Student: Which surface of the target does this 90-residue minibinder cover? The target is an FBD domain-containing protein from Triticinae, possibly just one domain of it.

Target sequence: MFHRLENIYLGICIWDQRQISATCSLFQNAPNLKMLELWSYPRITWEQYQDQASIQELTREMQMDHLVTANVKHFGGLNYEVDFVAKLLSWAPVLEEVKLEWKGETDRSMVLTKLLALPRVSPGAKIIVT

Starting binder: MARIIPLVAIKKKDENGKISLYPNFKEVEFEDEEELKEKLDKIKEKIEELLEDPDVLFAIVIIDDDEDESFEETVKDMKKLLKKFEEILN

Predicted starting complex, target first:
């Protein structure tokens, strides 16, 4: 367990369940994590969207008790990216800000509507799209 | 003396589909917050460039401002983490 690990900069393919599972294992071993910066790399188009039921069951008990900020770069508004943001919002009771750096051609207005509807365990958490 | 420890894990897949991770540990020292920002920005640019390569799985940056014996212990702990990742990926 990495008690000194407060900042993670991470580049992954969010659609890949094995990379998400490894990432969750990293988060579980970093109990004092305060800042997450994530580069989203959707390298495969149609086959990249997969059923994430196993990931949801593995991460239901996840808690990121000290996470204050998260920044997702290359955010394209894809469903699996929105699902990951939803998980962060459910895991982090002291979260203050999730920043999404937009990159993509998905309908931004529709994605923003989905994001604003997401429940948050931290009532003061802000979602900022740039 | 405080330091940055970037960890870059490079995924390689053999003919049987087995994934091996190749860690790259490099200690980067800094004196103050301004130097930290400068060095961190350069590391982030390099990480973004590396992440364009499909063989690079992820990169982790640890900021450690404790001057004890920790570099070798930090590398040891990260090697254990990477071993767990190899088990998950396979």
């Amino acid at each position: 367990m990495f008690h000194r690990l407060e900042n993670i900069y991470l580049g992954i393919c969010i659609w890949d369940q094995r990379q998400i599972s490894a990432t969750c294992s990293l988060f579980q071993n970093a109990p004092n994590l305060k800042m997450l910066e994530l580069w989203s790399y959707p390298r495969i188009t149609w086959e990249q969207y997969q059923d994430q039921a196993s990931i949801q069951e593995l991460t239901r008990e996840m808690q990121m008790d000290h996470l204050v900020t998260a920044n997702v770069k290359h955010f394209g508004g894809l469903n699996y990216e929105v699902d990951f943001v939803a998980k962060l919002l459910s895991w982090a009771p002291v979260l203050e800000e999730v920043k999404l750096e937009w990159k993509g051609e998905t309908d931004r207005s529709m994605v923003l509507t989905k994001l604003l509807a997401l429940p948050r365990v931290s009532p003061g958490a802000k979602i900022i799209v740039t | 003396m405080a330091r940055i420890i970037p960890l870059v894990a490079i995924k390689k897949k053999d003919e049987n589909g087995k994934i091996s991770l190749y860690p790259n540990f490099k200690e980067v020292e800094f004196e103050d917050e301004e130097e930290l920002k400068e060095k961190l920005d350069k590391i982030k640019e390099k990480i973004e460039e590396l992440l364009e390569d499909p063989d690079v799985l992820f990169a982790i940056v640890i900021i450690d401002d404790d001057e004890d014996e920790s570099f070798e212990e930090t590398v040891k702990d990260m090697k254990k983490l990477l071993k767990k990742f190899e088990e998950i990926l396979n």

Tutor: It covers the target's strands around Tyr9 and Trp39, the helix bearing Arg18, Ala22 and Leu26, and the loop around Phe2. The binder's first helix and third strand meet the strands, while its second helix meets the helix and loop. All structures and binding effects here are inferred by computation, not observed.

Student: The first step mutates the binder with p.Glu52Ser/p.Ser70Gln. Is that a stronger binder, a weaker one, or no change?

Tutor: A weaker binder, as predicted. Glu52, in the first helix, only grazes target Tyr41, and loop residue Ser70 has no lasting contact. The variant cannot be placed confidently, which such sparse contacts don't explain.

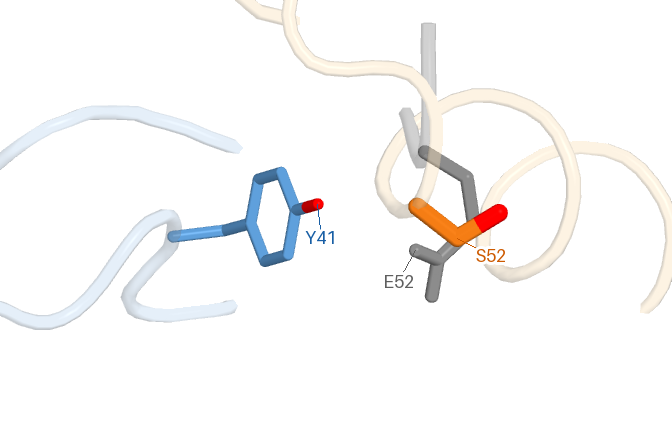
Close-up of p.Glu52Ser near target Tyr41, with the old side chain gray, the new one orange and target residues blue. Here and below, any dashes link polar atoms that lie close in one sampled model; the text counts only contacts that most of the models share.

Student: Does p.Leu40Phe/p.Leu89Gly improve binding?

Tutor: No, the prediction is a regression, with no reliable pose. Leu40 in the first helix rests against target Tyr9, where phenylalanine may be too bulky. Leu89 in the second helix meets target Arg18 through packing and a backbone hydrogen bond; glycine removes the side chain and could fray the helix. Either mutation may be responsible.

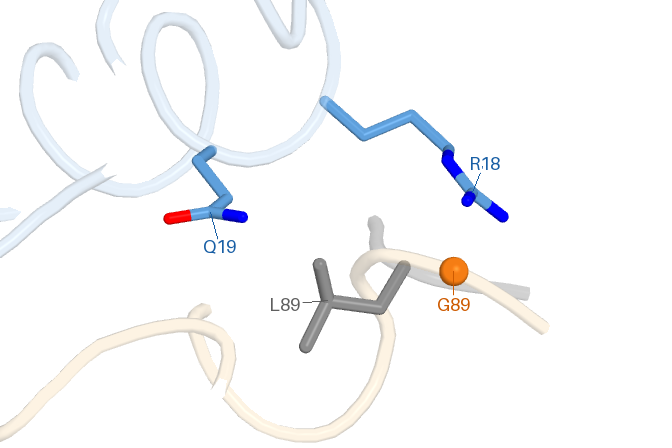
The p.Leu89Gly site, overlaid on the earlier pose, beside target Arg18 and Gln19.

Student: Does p.Lys44Ile/p.Ile60Val make a better or a worse binder?

Tutor: A worse one in the model, and its placement is uncertain. Lys44 in the first helix lies along target Tyr9 and forms a salt bridge with target Glu37, which isoleucine cannot do. Valine also shortens the third-strand side chain that reaches target Leu26.

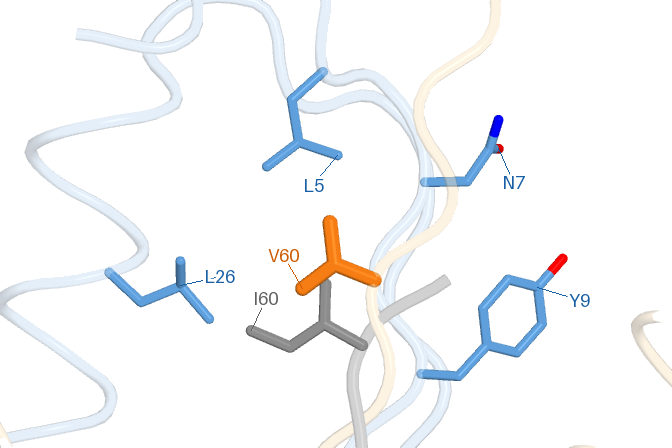
Close-up of p.Ile60Val with target Leu5, Asn7, Tyr9 and Leu26.

Student: How does p.Pro54Trp/p.Ile60Trp affect the bound state?

Tutor: It is predicted to be greatly destabilised, leaving no trustworthy pose. Pro54 sits in a loop whose backbone hydrogen-bonds to target Arg43, and replacing it may loosen that loop. Tryptophan may also overfill the space Ile60 occupies against target Leu26.

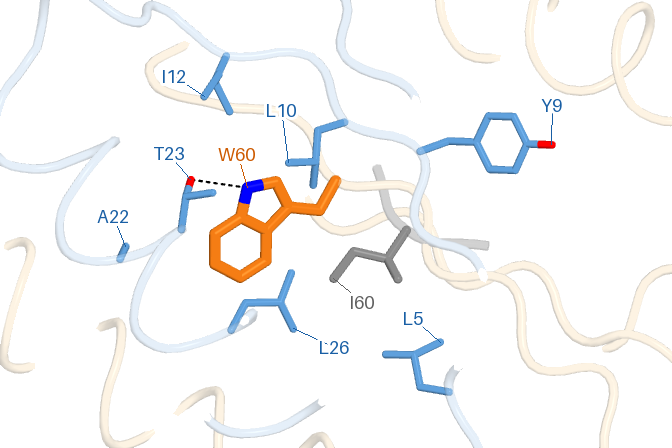
Close-up of p.Ile60Trp among target residues including Leu10, Ala22 and Leu26.

Student: Does p.Phe58Met bind more or less avidly than the best design so far, still the starting one?

Tutor: More avidly, by prediction, so it is carried forward. Both side chains touch target Leu10 from the loop before the third strand. Flexible methionine plausibly fits there more easily than a rigid ring. The gain comes even though binder Ile62 loses target Leu5 and binder Asp66 loses its salt bridge to target Arg4.

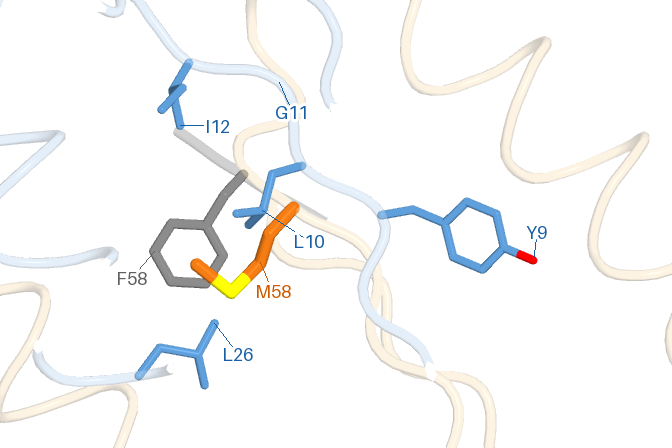
Close-up of p.Phe58Met with target Leu10, Gly11, Ile12 and Leu26.

Student: With p.Leu57Ala, is binding increased, decreased or unchanged?

Tutor: Predicted binding is decreased. In the best design so far, loop residue Leu57 makes a backbone hydrogen bond with target Gly11, whereas alanine merely brushes target Gly11 and Ile12. Alanine has the same backbone groups, so the larger side chain probably helps hold the loop in position.

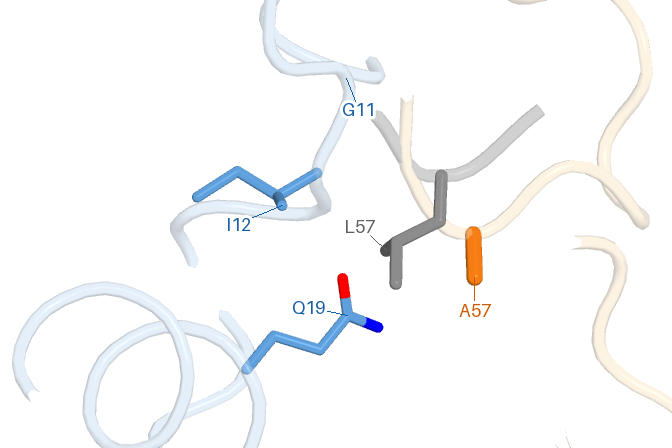
Close-up of p.Leu57Ala with target Gly11, Ile12 and Gln19.

Student: Where does p.Lys42Glu/p.Ala59Pro/p.Leu89Phe fall: stronger, weaker or no change?

Tutor: Stronger in the prediction, and all three are kept. Position 42 in the first helix stays off the target. Ala59's backbone bond to target Tyr9 gives way to one between Pro59 and target Gly11; proline also nestles against that glycine and may stiffen the loop. Phe89 keeps leucine's backbone bond to target Arg18 and spreads over Arg18, Gln19 and Ala22, where leucine leaned only on Gln19.

Elsewhere, binder Lys44 and Glu48 gain contacts with target Trp39, and Glu52 hydrogen-bonds to target Tyr41, while Met58 and Leu81 lose target Leu10 and Asn29 respectively. No one mutation can take the credit.

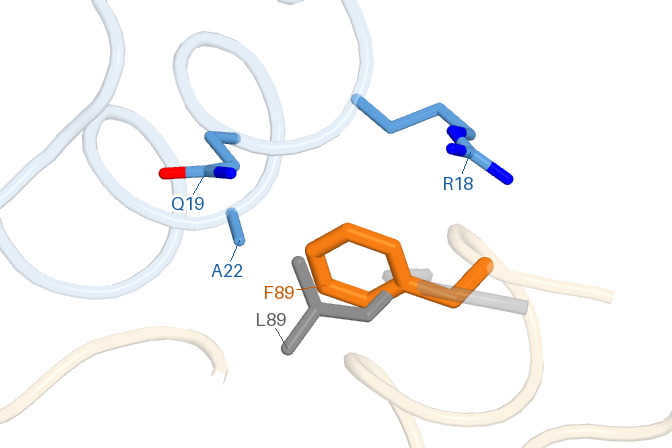
Close-up of p.Leu89Phe with target Arg18, Gln19 and Ala22.

Student: Is p.Ile47Ser/p.Asp53Gln/p.Met78Glu an improvement?

Tutor: No, a large predicted regression, without a dependable pose. Ile47 in the first helix covers target Tyr9 and Trp39, and Met78 in the second meets target Phe2. Small, polar serine and charged glutamate are probably poor partners for those rings. Loop residue Asp53, whose backbone bonds to target Arg43, could contribute too.

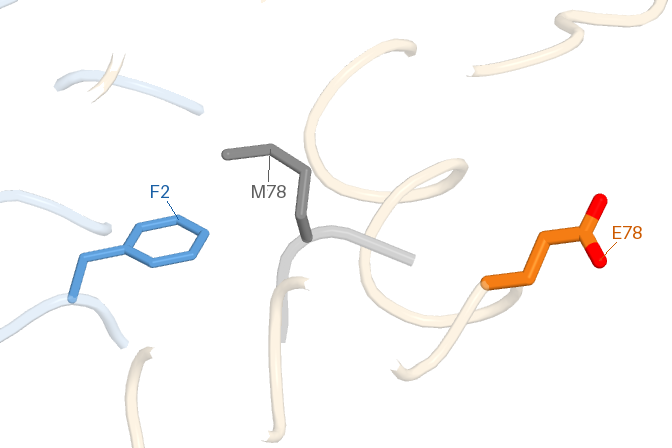
The p.Met78Glu site, overlaid on the earlier pose, beside target Phe2.

Student: Is the binder better or worse with p.Met1Gly/p.Val61Ile?

Tutor: Better, as computed, and both are retained. Position 1 has no lasting contact either way. In the third strand, Ile61 preserves valine's backbone bond and packing with target Tyr9, and its extra carbon may fill the space more snugly, though that effect isn't isolated. Binder Met58 now reaches target Leu10 and Thr23, while Ile47, Leu51 and Ile60 lose target Trp39, Gly11 and Leu26 respectively.

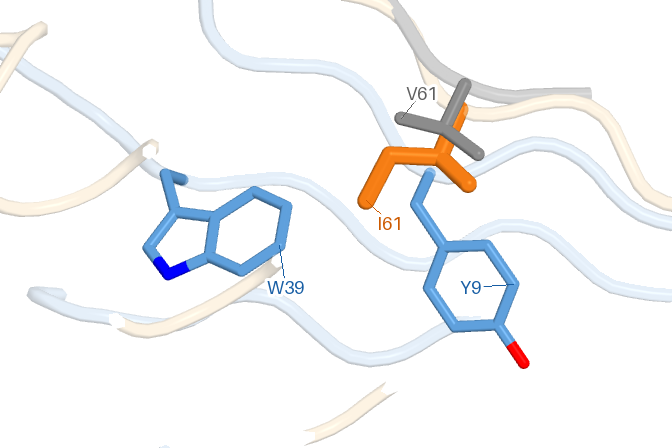
Close-up of p.Val61Ile with target Tyr9 and Trp39.

Student: What does p.Lys11Pro/p.Glu52Asp do to the bound state?

Tutor: The model has it destabilised. Pro11 gains a contact with target Trp46 that lysine lacked, but proline removes a backbone hydrogen-bond donor and may disturb the binder's first strand. The shorter Asp52 no longer reaches target Tyr41, and binder Glu48 loses its hydrogen bond to target Trp39.

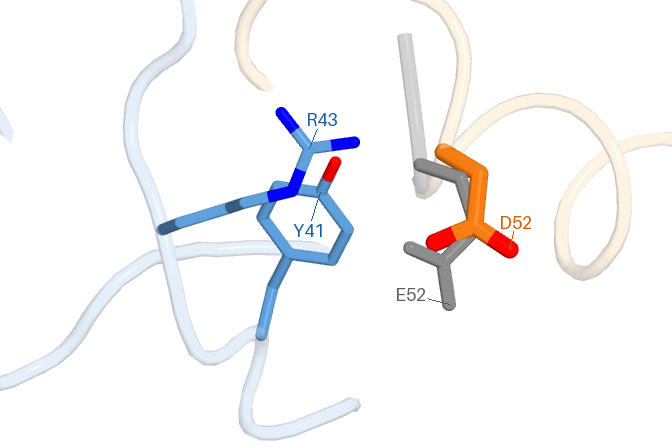
Close-up of p.Glu52Asp with target Tyr41 and Arg43.

Student: Does p.Leu81Glu/p.Ile88Val bind more or less avidly than the best design so far?

Tutor: Far less avidly, by prediction, and no pose is convincing. Both sit in the second helix. Leu81 touches target Phe2 and Leu26, an oily patch where burying a charge should be costly. Valine may also cover less of target Arg18, Ser21 and Ala22 than Ile88 does.

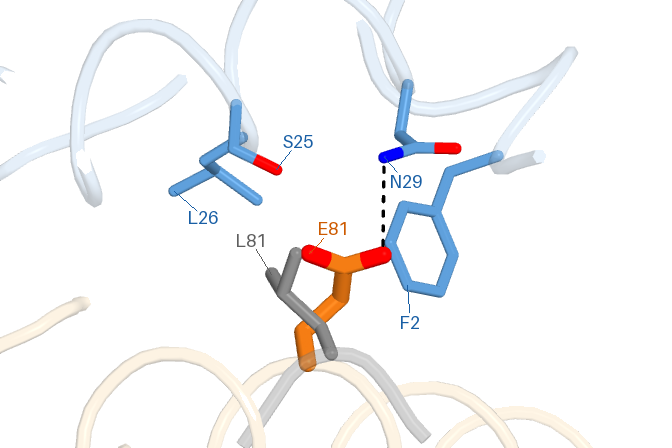
Close-up of p.Leu81Glu with target Phe2, Ser25, Leu26 and Asn29.

Student: Does p.Pro59Lys/p.Met78Trp increase binding, decrease it or leave it unchanged?

Tutor: A sharp decrease is predicted, with the placement in doubt. Lysine replaces the compact ring against target Gly11 with a long, charged chain. Tryptophan is hydrophobic like Met78, but may be too large beside target Phe2.

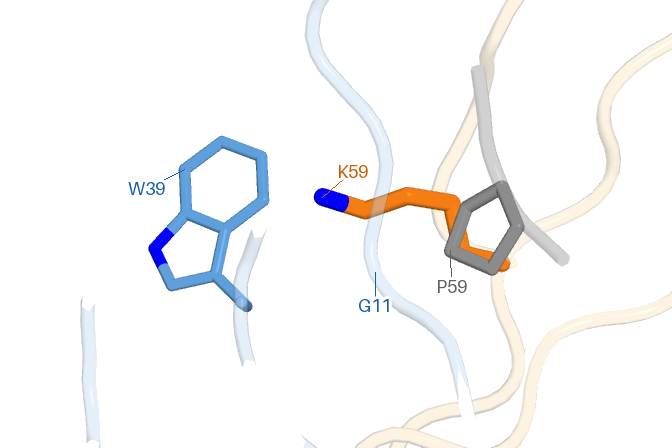
Close-up of p.Pro59Lys with target Gly11 and Trp39.

Student: How would you sort p.Leu57Gln/p.Phe89Lys: stronger, weaker or no change?

Tutor: Much weaker in the model, which settles on no clear pose. Leu57 lies against target Gln19, and Phe89 against target Arg18 and Gln19. Those polar residues have carbon-rich stems that hydrophobic partners can cover. Both replacements are less suited to that, and lysine could repel the arginine.

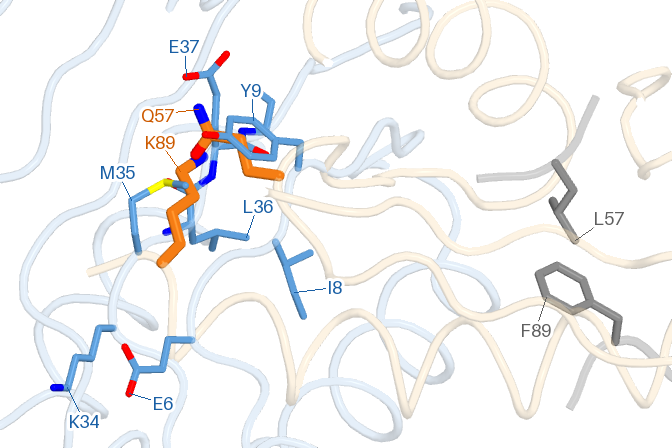
The p.Leu57Gln/p.Phe89Lys sites, overlaid on the earlier pose, with target residues including Ile8, Tyr9 and Glu37.

Student: Does p.Lys11Pro/p.Lys37Glu/p.Glu52Asp improve binding?

Tutor: No, the predicted regression is large. Pro11 again meets target Trp46, and Asp52 only skims target Tyr41. Binder Ile63 gains a backbone bond to target Asn7, while Met58 loses target Leu10. This is the earlier pair plus p.Lys37Glu, so that charge reversal in the first helix seems to deepen the loss. Contacts don't show why, since binder position 37 has no steady target partner.

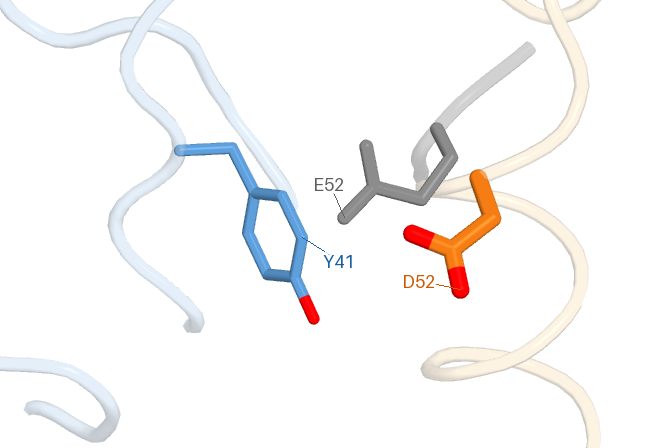
Close-up of p.Glu52Asp beside target Tyr41.

Student: Does p.Glu69Arg/p.Glu73Asp give a better or a worse binder?

Tutor: A better one, as predicted, and it becomes the best design so far. Neither position 69 in a loop nor 73 in the second helix holds a target contact before or after, and binder Leu81 loses target Phe2. The contacts leave this gain unexplained.

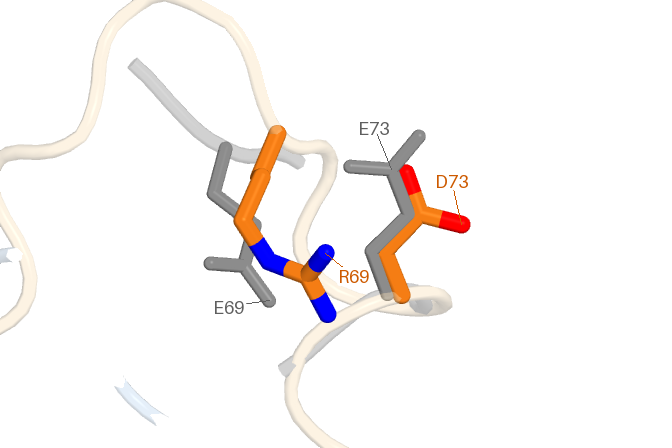
Close-up of p.Glu69Arg/p.Glu73Asp, with no target residue near enough to draw.

Student: What is the impact of p.Ile60Ala/p.Ile61Leu/p.Asp65Tyr on the bound state?

Tutor: It is strongly destabilised in the prediction. Ala60 still touches target Leu10, and Leu61 keeps the backbone bond and packing with target Tyr9. Loop residue Tyr65 bonds backbone to backbone with target Arg4, which aspartate only grazed. Binder Ile47 regains target Trp39, but Glu48 loses a hydrogen bond to target His74. Perhaps the third strand suffers from losing two beta-branched residues, which favor strand structure.

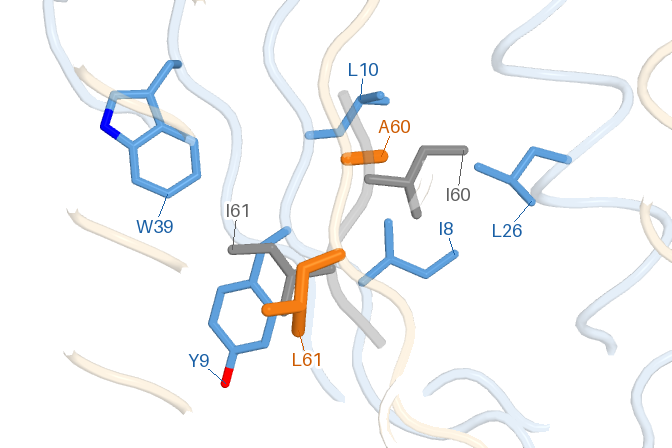
Close-up of p.Ile60Ala/p.Ile61Leu with target residues including Tyr9, Leu10 and Leu26.

Student: Does p.Lys11Pro/p.Lys37Glu bind more or less avidly than the best design so far?

Tutor: Much less avidly, as computed. Pro11 just brushes target Trp46, binder Glu37 finds no partner, and Ile47 regains target Trp39. Glu52 is unchanged, so the loss doesn't require its mutation. The contacts offer little explanation; the binder's own fold or charge may matter.

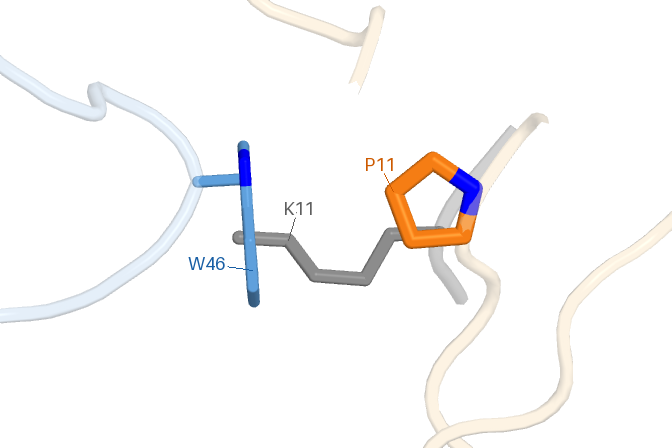
Close-up of p.Lys11Pro beside target Trp46.

Student: Which design is best overall?

Tutor: The one carrying p.Met1Gly/p.Lys42Glu/p.Phe58Met/p.Ala59Pro/p.Val61Ile/p.Glu69Arg/p.Glu73Asp/p.Leu89Phe. It is predicted to bind far better than the start, with a confidently modelled interface.

Final binder: GARIIPLVAIKKKDENGKISLYPNFKEVEFEDEEELKEKLDEIKEKIEELLEDPDVLMPIIIIDDDEDRSFEDTVKDMKKLLKKFEEIFN

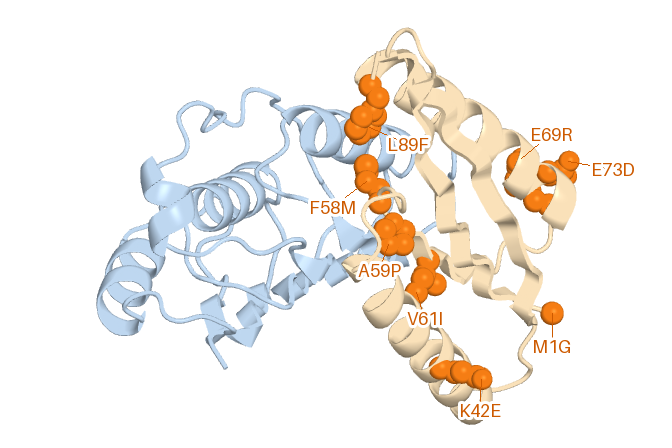
The whole final complex, with the target pale blue, the binder pale orange and side chains that differ from the start as orange spheres.

Student: What does this target want from a binder?

Tutor: The predictions favor backbone pairing along its strand, with binder Pro59 bonded to target Gly11 and Ile61 to target Tyr9. Moderately sized hydrophobic side chains surround that pairing: Leu57, isoleucine at 60 to 63, and a flexible Met58 reaching target Leu10, Ile12, Gln19, Ala22 and Thr23.

In the binder's first helix, they favor Leu40 and Leu51 against the target's aromatic rings, Lys44 paired with target Glu37, and Glu48 hydrogen-bonded to target Trp39 and His74. Binder Asp66 pairs with target Arg4. The second helix supplies hydrophobic cover: Met78 for target Phe2, Leu81 for target Leu26, and Phe85, Ile88 and Phe89 for the stretch from target Arg18 to Ala22.

They disfavor shrinking binder Leu57, shrinking or greatly enlarging Ile60, putting charges at 59, 78, 81 or 89, and combining Pro11 with Glu37 in the binder. Only the mutations p.Phe58Met and p.Leu57Ala appear on their own, so the other preferences are less certain.